# Antibody Fv variants against an EthD domain-containing protein

Target, an EthD domain-containing protein (residues written without a prefix): MIKVVAMYSLPEGTDPEEFWKFHTEIHASDIKKAYGPRVKKYVINRVTRIIKGELKLFAIMETWFDNEEELAEADKAAKAARAASGKTVVDDFASRVTGSFRAIVEEKEIKL

Starting Fv (heavy chain H: and light chain L:, each numbered sequentially): VH: QVQLQQSGPDVVRPGVSVKISCKGSGYTFKIFNEHWVKQSHAKSLEWIGVIFPYNEKAKYNQKFKGKAAITVDKSSSTAYLELARLTSEDSAIYYCASTSFFFAMQYWGQGTSVTVSS VL: DIVLTQSPATLSVTPGDSVSLSCRASQTIWKYLHWYQQKSHESPRLLIKYNNMLASGIPSRFSGSGSGTDFTLSINSVETEDFGMYFCQQAHYYPITFGAGTKLELK

Folding the sequences together gives this model.
């Protein structure tokens, strides 16, 4: 199983409570529909307070797929579904976020 | 205070083009997407299209493809609507509008009247 | 394209009446429906966004309800400044579309 981590910031003037509601209720629902059964887990983390560092991230997303081939097929299917749907939600979300980052990561759990 | 100030009215002959400006002012302008809406006789509202300032790409109502061109100048906080090959059917009031989330048109310009007469 | 059908076309009322304006979509748009007021010679003004979220500065006598295809704008105790045109707008699908409007007028 592989994990994808994505993150973004919000520009100044954005209402953070309104955006959090938009992401978790609307955009997240579109992601679930677009990626279908290939996405095995989807976690959205809101940054509530920055303890250290200069990055002003608003959210960190985590998604899990069986393997990189499943991820590639999920991305391809989602792109095709969005192009066919005529829905506005993807453009609305993309136009509101800054500093987008997305990476495949290797998880290693250190037992305590 | 957010304001959208549109260019003044135009009276033009058939076959020419017109370019309408919409200058935004206020702290939050750059996070808004810029829409254009036509209001003809009978008070009906028709969406022309939107431009996204972050990538400067536009989406159009198919009805207005080839008629309308939407552009933005981010440095001046100004959106533009160009209407080509005007006919009497293009006579209307044209509004710019900035959307909040859900494509709700939160702020509206004062409207620009375009009159096409021979 | 999503067709929005507003009814009635005209609604004649006395100040103090409570009224409901209907907007029906040709297919489900979830809650992606917004309501606007337009007075004579003015730009439209956003009243309700996302079905039931009151826009900033709008009196609480305005409210929105519904989902899917059937939506209602309610005005509790109409005031004289409320007379004018009311439009619904869907925002779920391109192209963005508006209803033809309901005129609210003095009886």

All structures and outcomes here were computed, and none was measured in an experiment.

## CDR-H1 and the light-chain rim

The first variant combined H:Phe32 to Gly, L:Trp30 to Glu and L:Met53 to Thr. The old residues only grazed the target, at Arg96, Lys33 and Glu18 respectively. Together, the substitutions seemed to help predicted binding, and the variant became the baseline.

H:Gly32 formed a backbone-to-backbone hydrogen bond with Ser95, while neither new light-chain residue held a steady contact. H:Ile31 lost its bond to Arg96, and L:Tyr50 left Ile26. Trimming bulky, little-used side chains may have let the loops settle, but no single substitution could be credited.

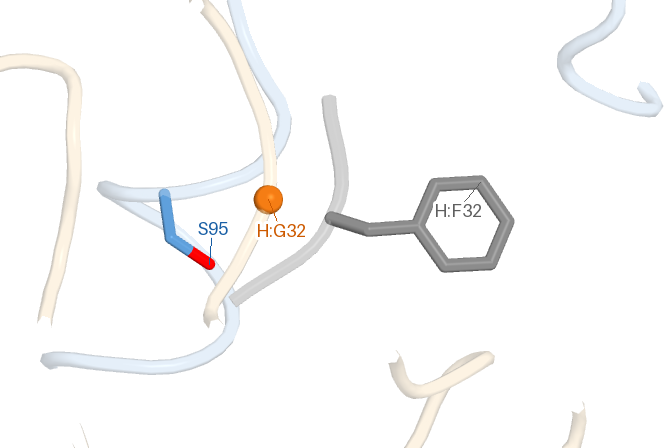
H:Phe32 to Gly beside Ser95, with the old binder laid onto the new pose, the old side chain in gray, the new residue in orange and the target in blue. Here and below, any dashes link polar atoms that lie close in one sampled model; only those that persist from model to model count as bonds in the text.

## The CDR3 loops and their neighbors

H:Phe103 to Tyr was paired with L:Tyr93 to His. The phenylalanine had rested against Thr88 and Asp92, and the tyrosine against Lys87. Predicted affinity matched the baseline, which was kept. H:Tyr103 had the same partners as before. L:His93 touched Gly86 and Lys87 and hydrogen-bonded to the Ser85 backbone, but L:His92 lost its packing against Lys87, so gains and losses may have canceled.

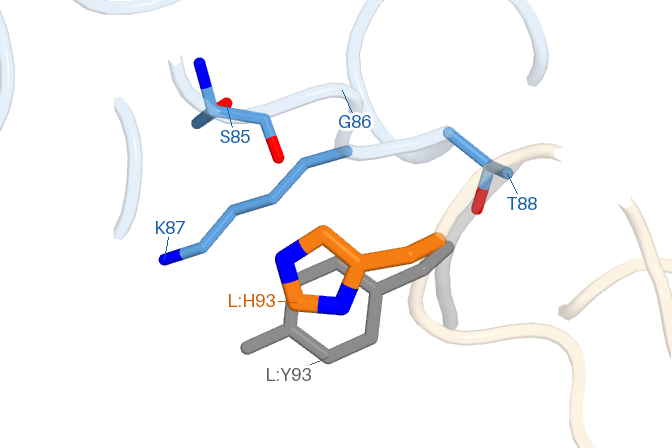
L:Tyr93 to His, with Ser85, Gly86, Lys87 and Thr88.

The next variant carried H:Gly32 to His and H:Phe101 to Tyr. The glycine had bonded to the Ser95 backbone, and the phenylalanine had lain against Glu18, Phe19 and Arg96. The modelled complex was about as stable as before, and neither change was adopted. H:His32 had no steady contact, and H:Asn33 also lost its bond to Ser95. In possible compensation, H:Tyr101 added Phe22 to its partners, L:Glu30 paired with Lys33, and H:Phe102 and L:Tyr50 reached Ile26.

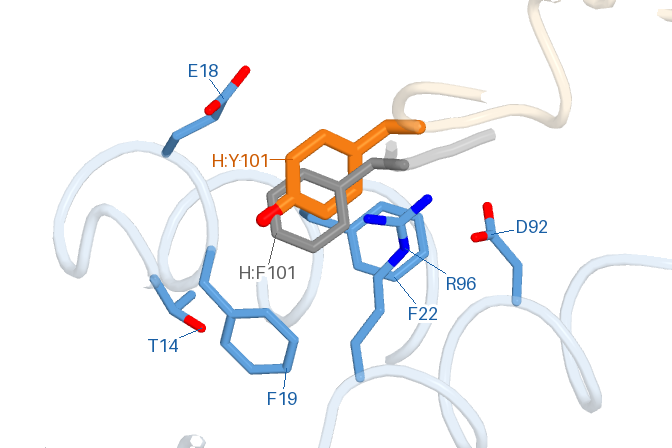
H:Phe101 to Tyr among Glu18, Phe19, Phe22 and Arg96.

## Around the target helix at Ser95 and Arg96

H:Asn33 to Phe and H:Thr99 to Ser replaced residues that hydrogen-bonded to Ser95 and Arg96 respectively. This variant was expected to bind less avidly than the baseline and was dropped. H:Phe33 lay across Asp92, Ser95 and Arg96, while H:Ser99 only brushed Arg96. Hydrogen bonds had been exchanged for nonpolar contact, probably a poor trade on such a polar surface.

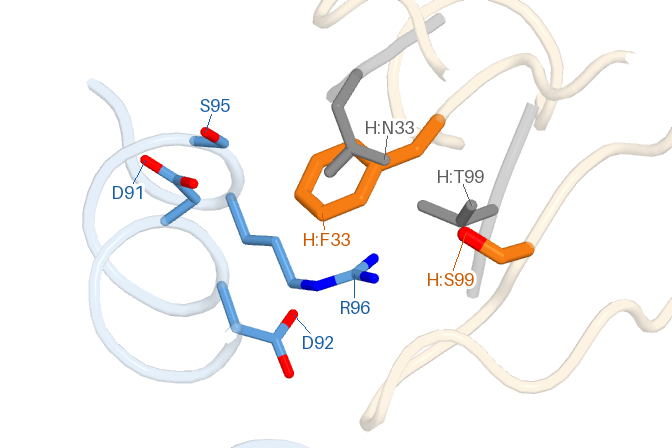
H:Asn33 to Phe and H:Thr99 to Ser, facing Asp91, Asp92, Ser95 and Arg96.

H:Tyr27 to Arg, H:Phe52 to Trp and H:Ser100 to Leu came together. The tyrosine had touched Pro11, the phenylalanine had covered Asp91 and Ser95, and the serine backbone had bonded to Arg96. According to the prediction, the variant bound worse than the baseline, which stood.

H:Arg27 met Gly13, H:Trp52 added a hydrogen bond to Ser95, H:Leu100 kept the backbone bond, and H:Ile31 gained contacts. However, H:Asn33 and H:Thr99 lost hydrogen bonds to Ser95 and Arg96, and H:Tyr54 left Ala94. The added bulk may have displaced these neighbors.

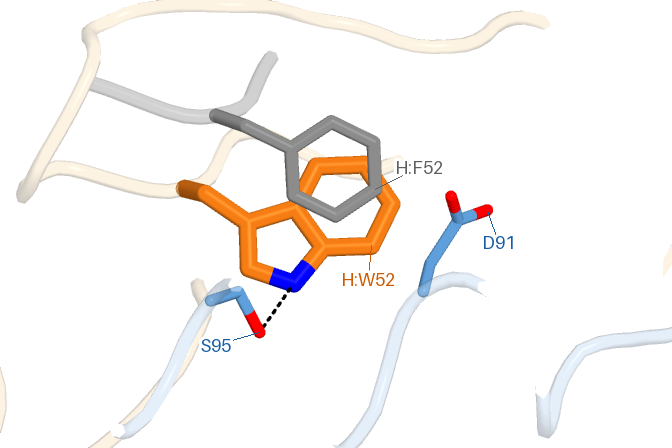
H:Phe52 to Trp beside Asp91 and Ser95.

H:Tyr54 to Leu was tried with L:Tyr32 to Arg. The CDR-H2 tyrosine had rested on Ala94 and Ser95, while the CDR-L1 tyrosine had scarcely reached Ile26 and Val89. Computed binding fell short of the baseline, and the pair was set aside. H:Leu54 contacted Arg96 and Thr98 instead, and L:Arg32 leaned on Val89. Either removing the ring from the helix or placing a charge by nonpolar residues could have been responsible.

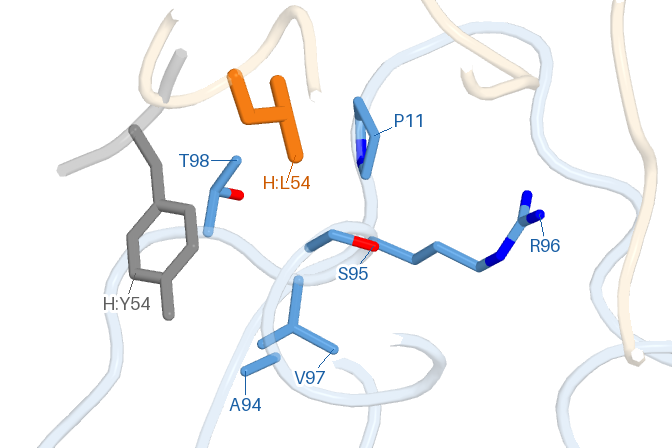
H:Tyr54 to Leu, with Ala94, Ser95, Arg96 and Thr98.

## The Glu18, Ile26 and Lys87 patches

Another variant joined H:Gly32 to His, H:Phe101 to Ser and L:His92 to Asp. The glycine had bonded to Ser95, and the phenylalanine had touched Glu18, Phe19 and Arg96. The histidine, in CDR-L3, had lain against Lys87 and shared a backbone hydrogen bond with Thr88. The set seemed not to matter for predicted binding and was not kept.

H:Ser101 hydrogen-bonded to Glu18, and L:Asp92 formed a salt bridge with Lys87. These gains may have been offset, since H:His32 lost the Ser95 bond and H:Thr99 its bonds to Arg96.

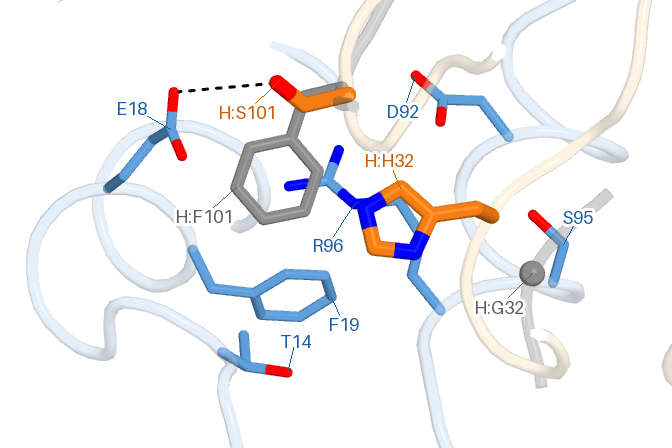
H:Phe101 to Ser and H:Gly32 to His, with Glu18, Phe19, Ser95 and Arg96.

L:Tyr32 to Leu, made alone, replaced the ring that skimmed Ile26 and Val89. Predicted affinity increased, and this variant became the baseline. L:Leu32 settled against Ile26, H:Phe102 gained contact with Lys21 and Ile26, and H:Phe101 reached Thr14. The smaller, branched side chain probably fitted the isoleucine better and let CDR-H3 draw closer.

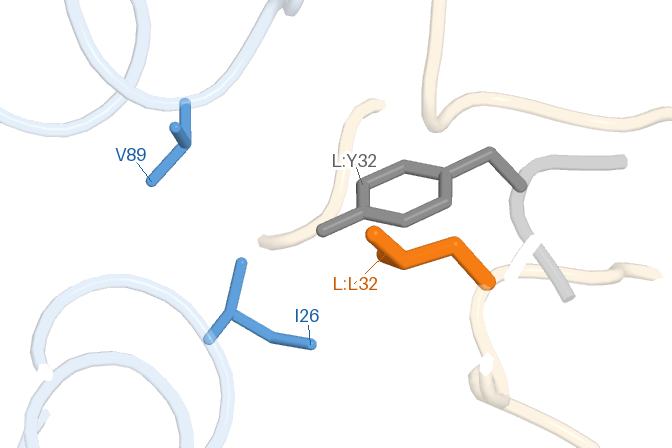
L:Tyr32 to Leu near Ile26 and Val89.

H:Phe101 to Ser and L:His92 to Asp were then tried on this baseline. Here the phenylalanine had touched Thr14, Glu18, Phe19 and Arg96, and the histidine Lys87 and Thr88. With both substitutions the complex was predicted to be more stable, and they were carried forward.

L:Asp92 kept the Thr88 backbone bond and added a salt bridge to Lys87, L:Glu30 reached Ile26, and H:Ser101 made only glancing contacts. Charge pairing was a plausible source of the gain, though the two changes were never separated. Their earlier, neutral appearance had included H:His32 and L:Tyr32, suggesting that their value depended on the surrounding loops.

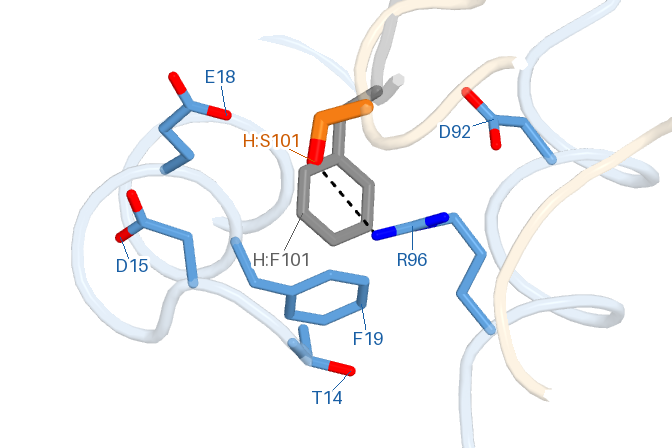
H:Phe101 to Ser, with Thr14, Glu18, Phe19 and Arg96.

## Arg96 and the light-chain contacts

H:Asn33 to Asp and L:Leu32 to Phe altered the partners of Ser95 and Ile26 respectively. The variant was predicted to bind less avidly than the baseline and was discarded. H:Asp33 traded the Ser95 hydrogen bond for a salt bridge with Arg96. L:Phe32 still met Ile26, but L:Glu30 no longer did, and H:Phe102 and L:Tyr50 came off Lys21. The larger ring may have pushed that helix away, or the salt bridge may not have repaid the cost of burying a charge.

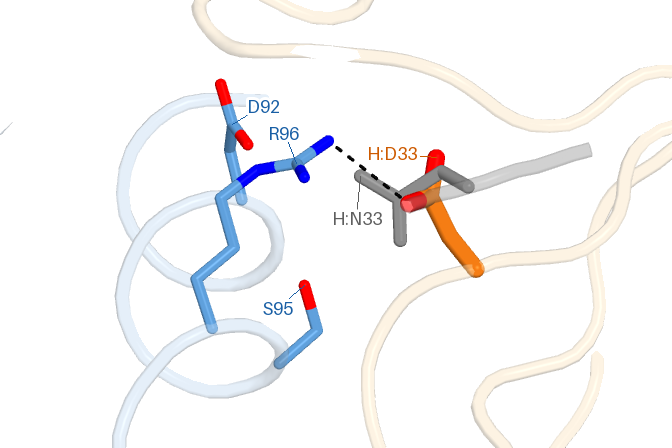
H:Asn33 to Asp, facing Asp92, Ser95 and Arg96.

H:Ser100 to Asp accompanied L:Leu32 to Asn. The serine had bonded to Arg96 through its backbone, and the leucine had pressed on Ile26. In the prediction, this variant bound worse, so the baseline stayed. H:Asp100 lost the Arg96 bond and sat near the likewise negative Glu18, while L:Asn32 set a polar amide against Ile26. Both were plausible penalties.

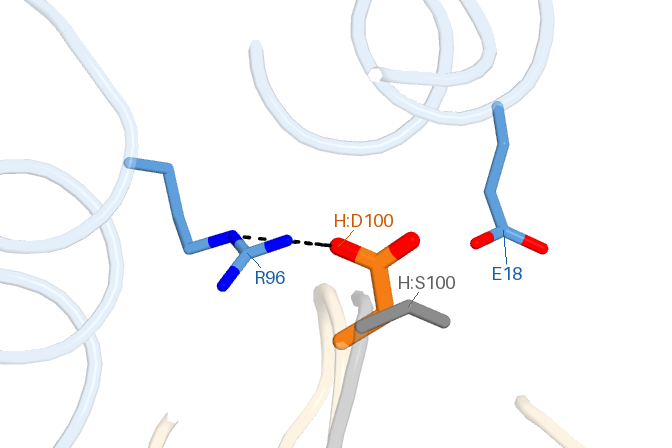
H:Ser100 to Asp, with Glu18 and Arg96.

The following variant combined H:Ser100 to Asn, H:Ser101 to Arg and L:Tyr93 to Leu. The first serine had held the backbone bond to Arg96, the second had grazed Glu18, Phe19, Asp92 and Arg96, and the tyrosine had flanked Lys87. Modelled binding underperformed the baseline by a wide margin, and none was retained.

H:Asn100 preserved the backbone bond, and L:Leu93 touched Gly86 and Lys87. H:Arg101, however, pressed its positive charge against Arg96. L:Glu30 also came near the target's Asp30, and packing at Lys21 was lost. Like-charge repulsion probably contributed.

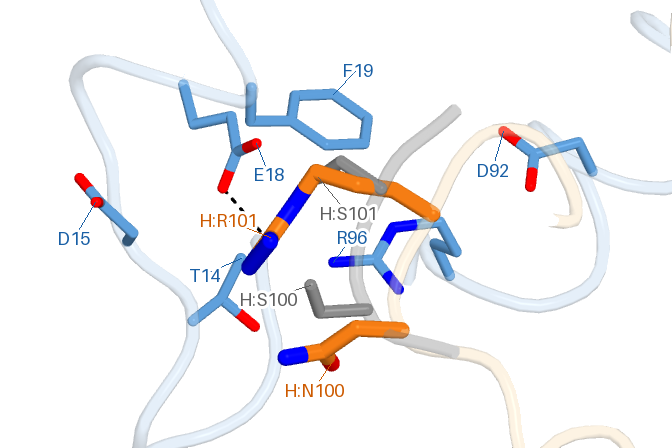
H:Ser101 to Arg and H:Ser100 to Asn, with Glu18, Phe19, Asp92 and Arg96.

## Around Asp91

H:Tyr27 to Leu was paired with H:Lys59 to Glu. The tyrosine had by now only brushed Glu12 and Gly13, whereas the lysine had formed a salt bridge with Asp91. The pair appeared to make little difference to predicted binding and was not adopted. H:Leu27 had no lasting contact, and H:Glu59 lay near the like charge of Asp91. The contacts did not explain why this reversal was tolerated.

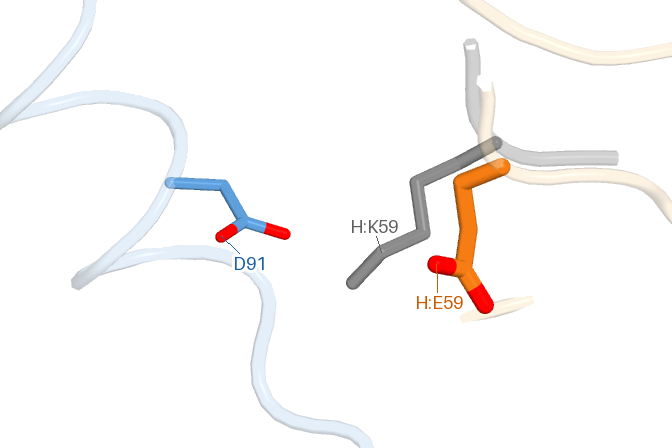
H:Lys59 to Glu beside Asp91.

H:Ser100 to Gln came with L:Tyr94 to Lys. The serine backbone had bonded to Arg96. The tyrosine had lain along Lys87, Thr88 and Asp91, hydrogen-bonding to Asp91 and, backbone to backbone, to Gly86. Computed affinity dropped far below the baseline, which was kept.

Both backbone bonds survived, and L:Lys94 formed a salt bridge with Asp91. The ring's packing was gone, though, and H:Asn33 and H:Tyr54 lost their hold around Ser95. A flexible lysine probably could not replace the aromatic surface, although H:Gln100 may have shared the blame.

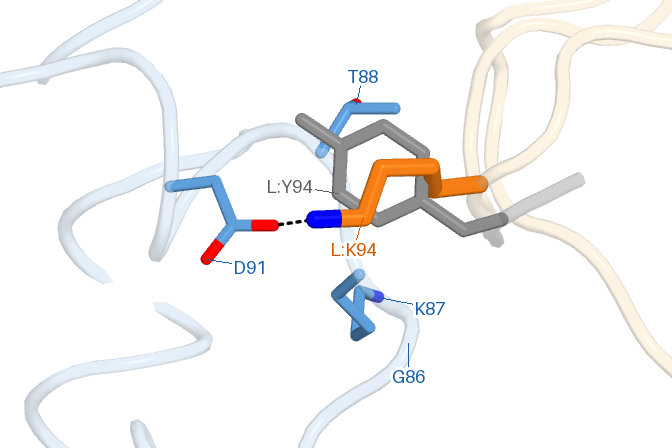
L:Tyr94 to Lys, with Gly86, Lys87, Thr88 and Asp91.

## The framework at Glu18

L:Lys49 to Tyr changed a framework residue that had formed a salt bridge with Glu18. The predicted complex remained about as stable, and the lysine stayed. L:Tyr49 lay against Glu18 and hydrogen-bonded to it, which apparently made up for the missing charge pair.

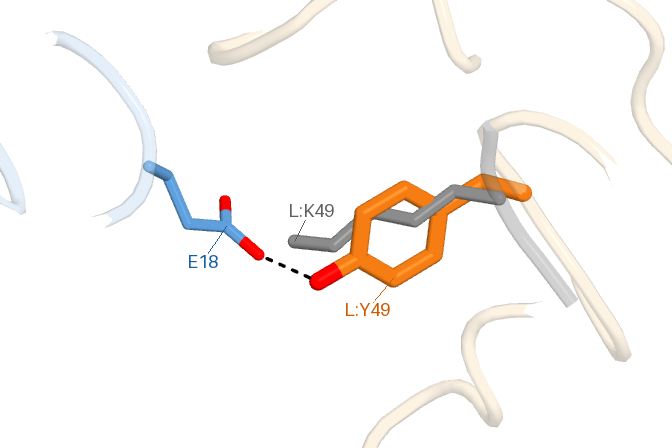
L:Lys49 to Tyr beside Glu18.

## Heavy-chain rings at Asp91 and Asp92

H:Phe103 to Leu replaced the CDR-H3 ring lying on Thr88 and Asp92. The variant was expected to bind about as well as the baseline and was not taken forward. H:Leu103 touched Phe22 and Asp92, H:Asn33 gained a hydrogen bond to Asp92, and H:Phe102 reached Glu18. Meanwhile, the binder's L:Asp92 lost its salt bridge with Lys87. Leucine seemed to fill the site adequately while contacts shifted around it.

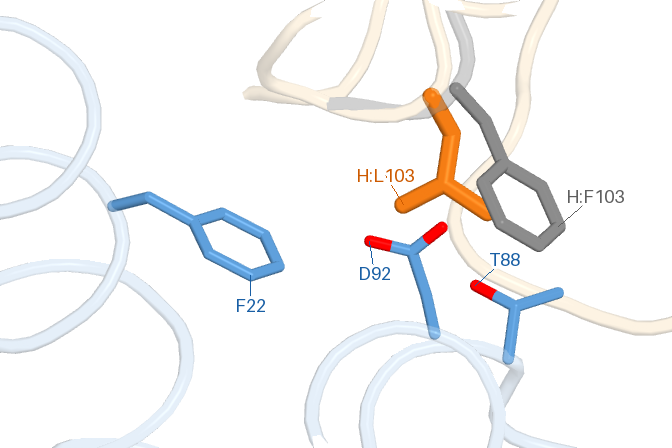
H:Phe103 to Leu among Phe22, Thr88 and Asp92.

H:Phe52 to Val replaced the CDR-H2 ring lying on Asp91 and Ser95. By the prediction, it bound worse than the baseline and was not kept. H:Val52 hardly reached Asp91 and no longer touched Ser95. Valine was probably too short to cover the helix, and a new hydrogen bond from H:Tyr54 to Asp91 did not make up the difference.

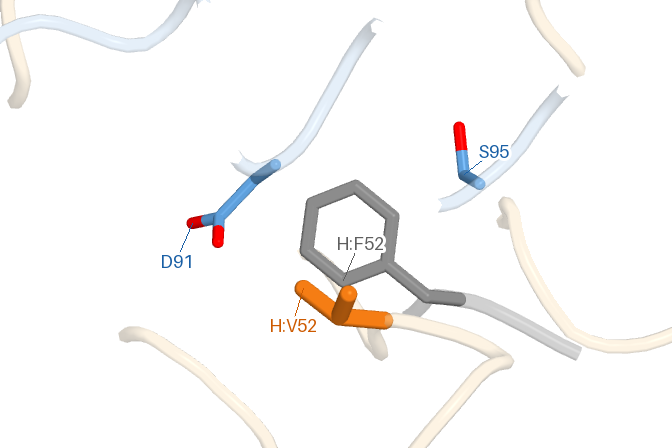
H:Phe52 to Val beside Asp91 and Ser95.

## The whole interface

The best design carried H:Phe32 to Gly, H:Phe101 to Ser, L:Trp30 to Glu, L:Tyr32 to Leu, L:Met53 to Thr and L:His92 to Asp. It was predicted to bind far better than the starting Fv, and its interface was modelled with confidence. In that model, L:Glu30 formed salt bridges with Lys33 and Lys87, while the H:Gly32 bond to Ser95 was no longer among the steady contacts.

Final Fv: VH: QVQLQQSGPDVVRPGVSVKISCKGSGYTFKIGNEHWVKQSHAKSLEWIGVIFPYNEKAKYNQKFKGKAAITVDKSSSTAYLELARLTSEDSAIYYCASTSSFFAMQYWGQGTSVTVSS VL: DIVLTQSPATLSVTPGDSVSLSCRASQTIEKLLHWYQQKSHESPRLLIKYNNTLASGIPSRFSGSGSGTDFTLSINSVETEDFGMYFCQQADYYPITFGAGTKLELK

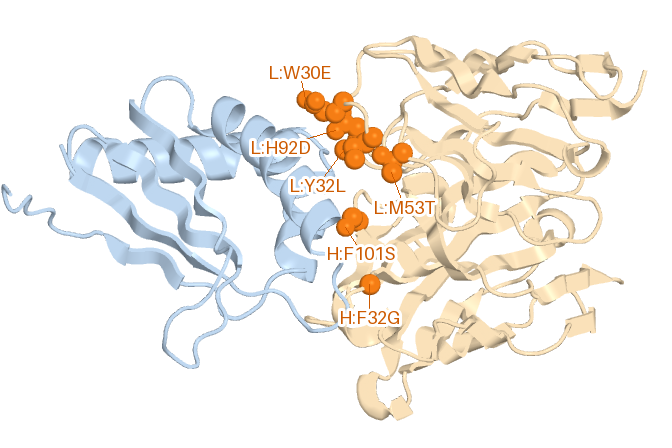
The final complex, with the target in pale blue, the binder in pale orange and the side chains that differ from the start as orange spheres.

The predictions favored aromatic cover along the target's Lys87 to Ser95 stretch, supplied by H:Phe52, H:Tyr54 and L:Tyr94, although only H:Phe52 was tested alone. Hydrogen bonds accompanied it, from the H:Asn33 amide to Ser95, the CDR-H3 backbone to Asp92 and Arg96, and the CDR-L3 backbone to Gly86 and Thr88. On the helix spanning Lys21 to Ile26, they favored a compact hydrophobic leucine at L:32 beside the rings of H:Phe102 and L:Tyr50. Acidic residues at L:30 and L:92, facing the target's lysines, and small ones at H:32 and H:101 were favored as parts of combinations. H:59, H:103 and L:49 tolerated the replacements tried.

The predictions disfavored shortening H:Phe52 to valine, as well as combinations that removed the H:Tyr54 or L:Tyr94 ring, replaced H:Asn33, or set like charges from CDR-H3 beside Glu18 or Arg96. Every variant that replaced H:Ser100 also fared worse, though always alongside other substitutions. A new salt bridge or hydrogen bond did not reliably improve predicted binding when existing packing was lost with it.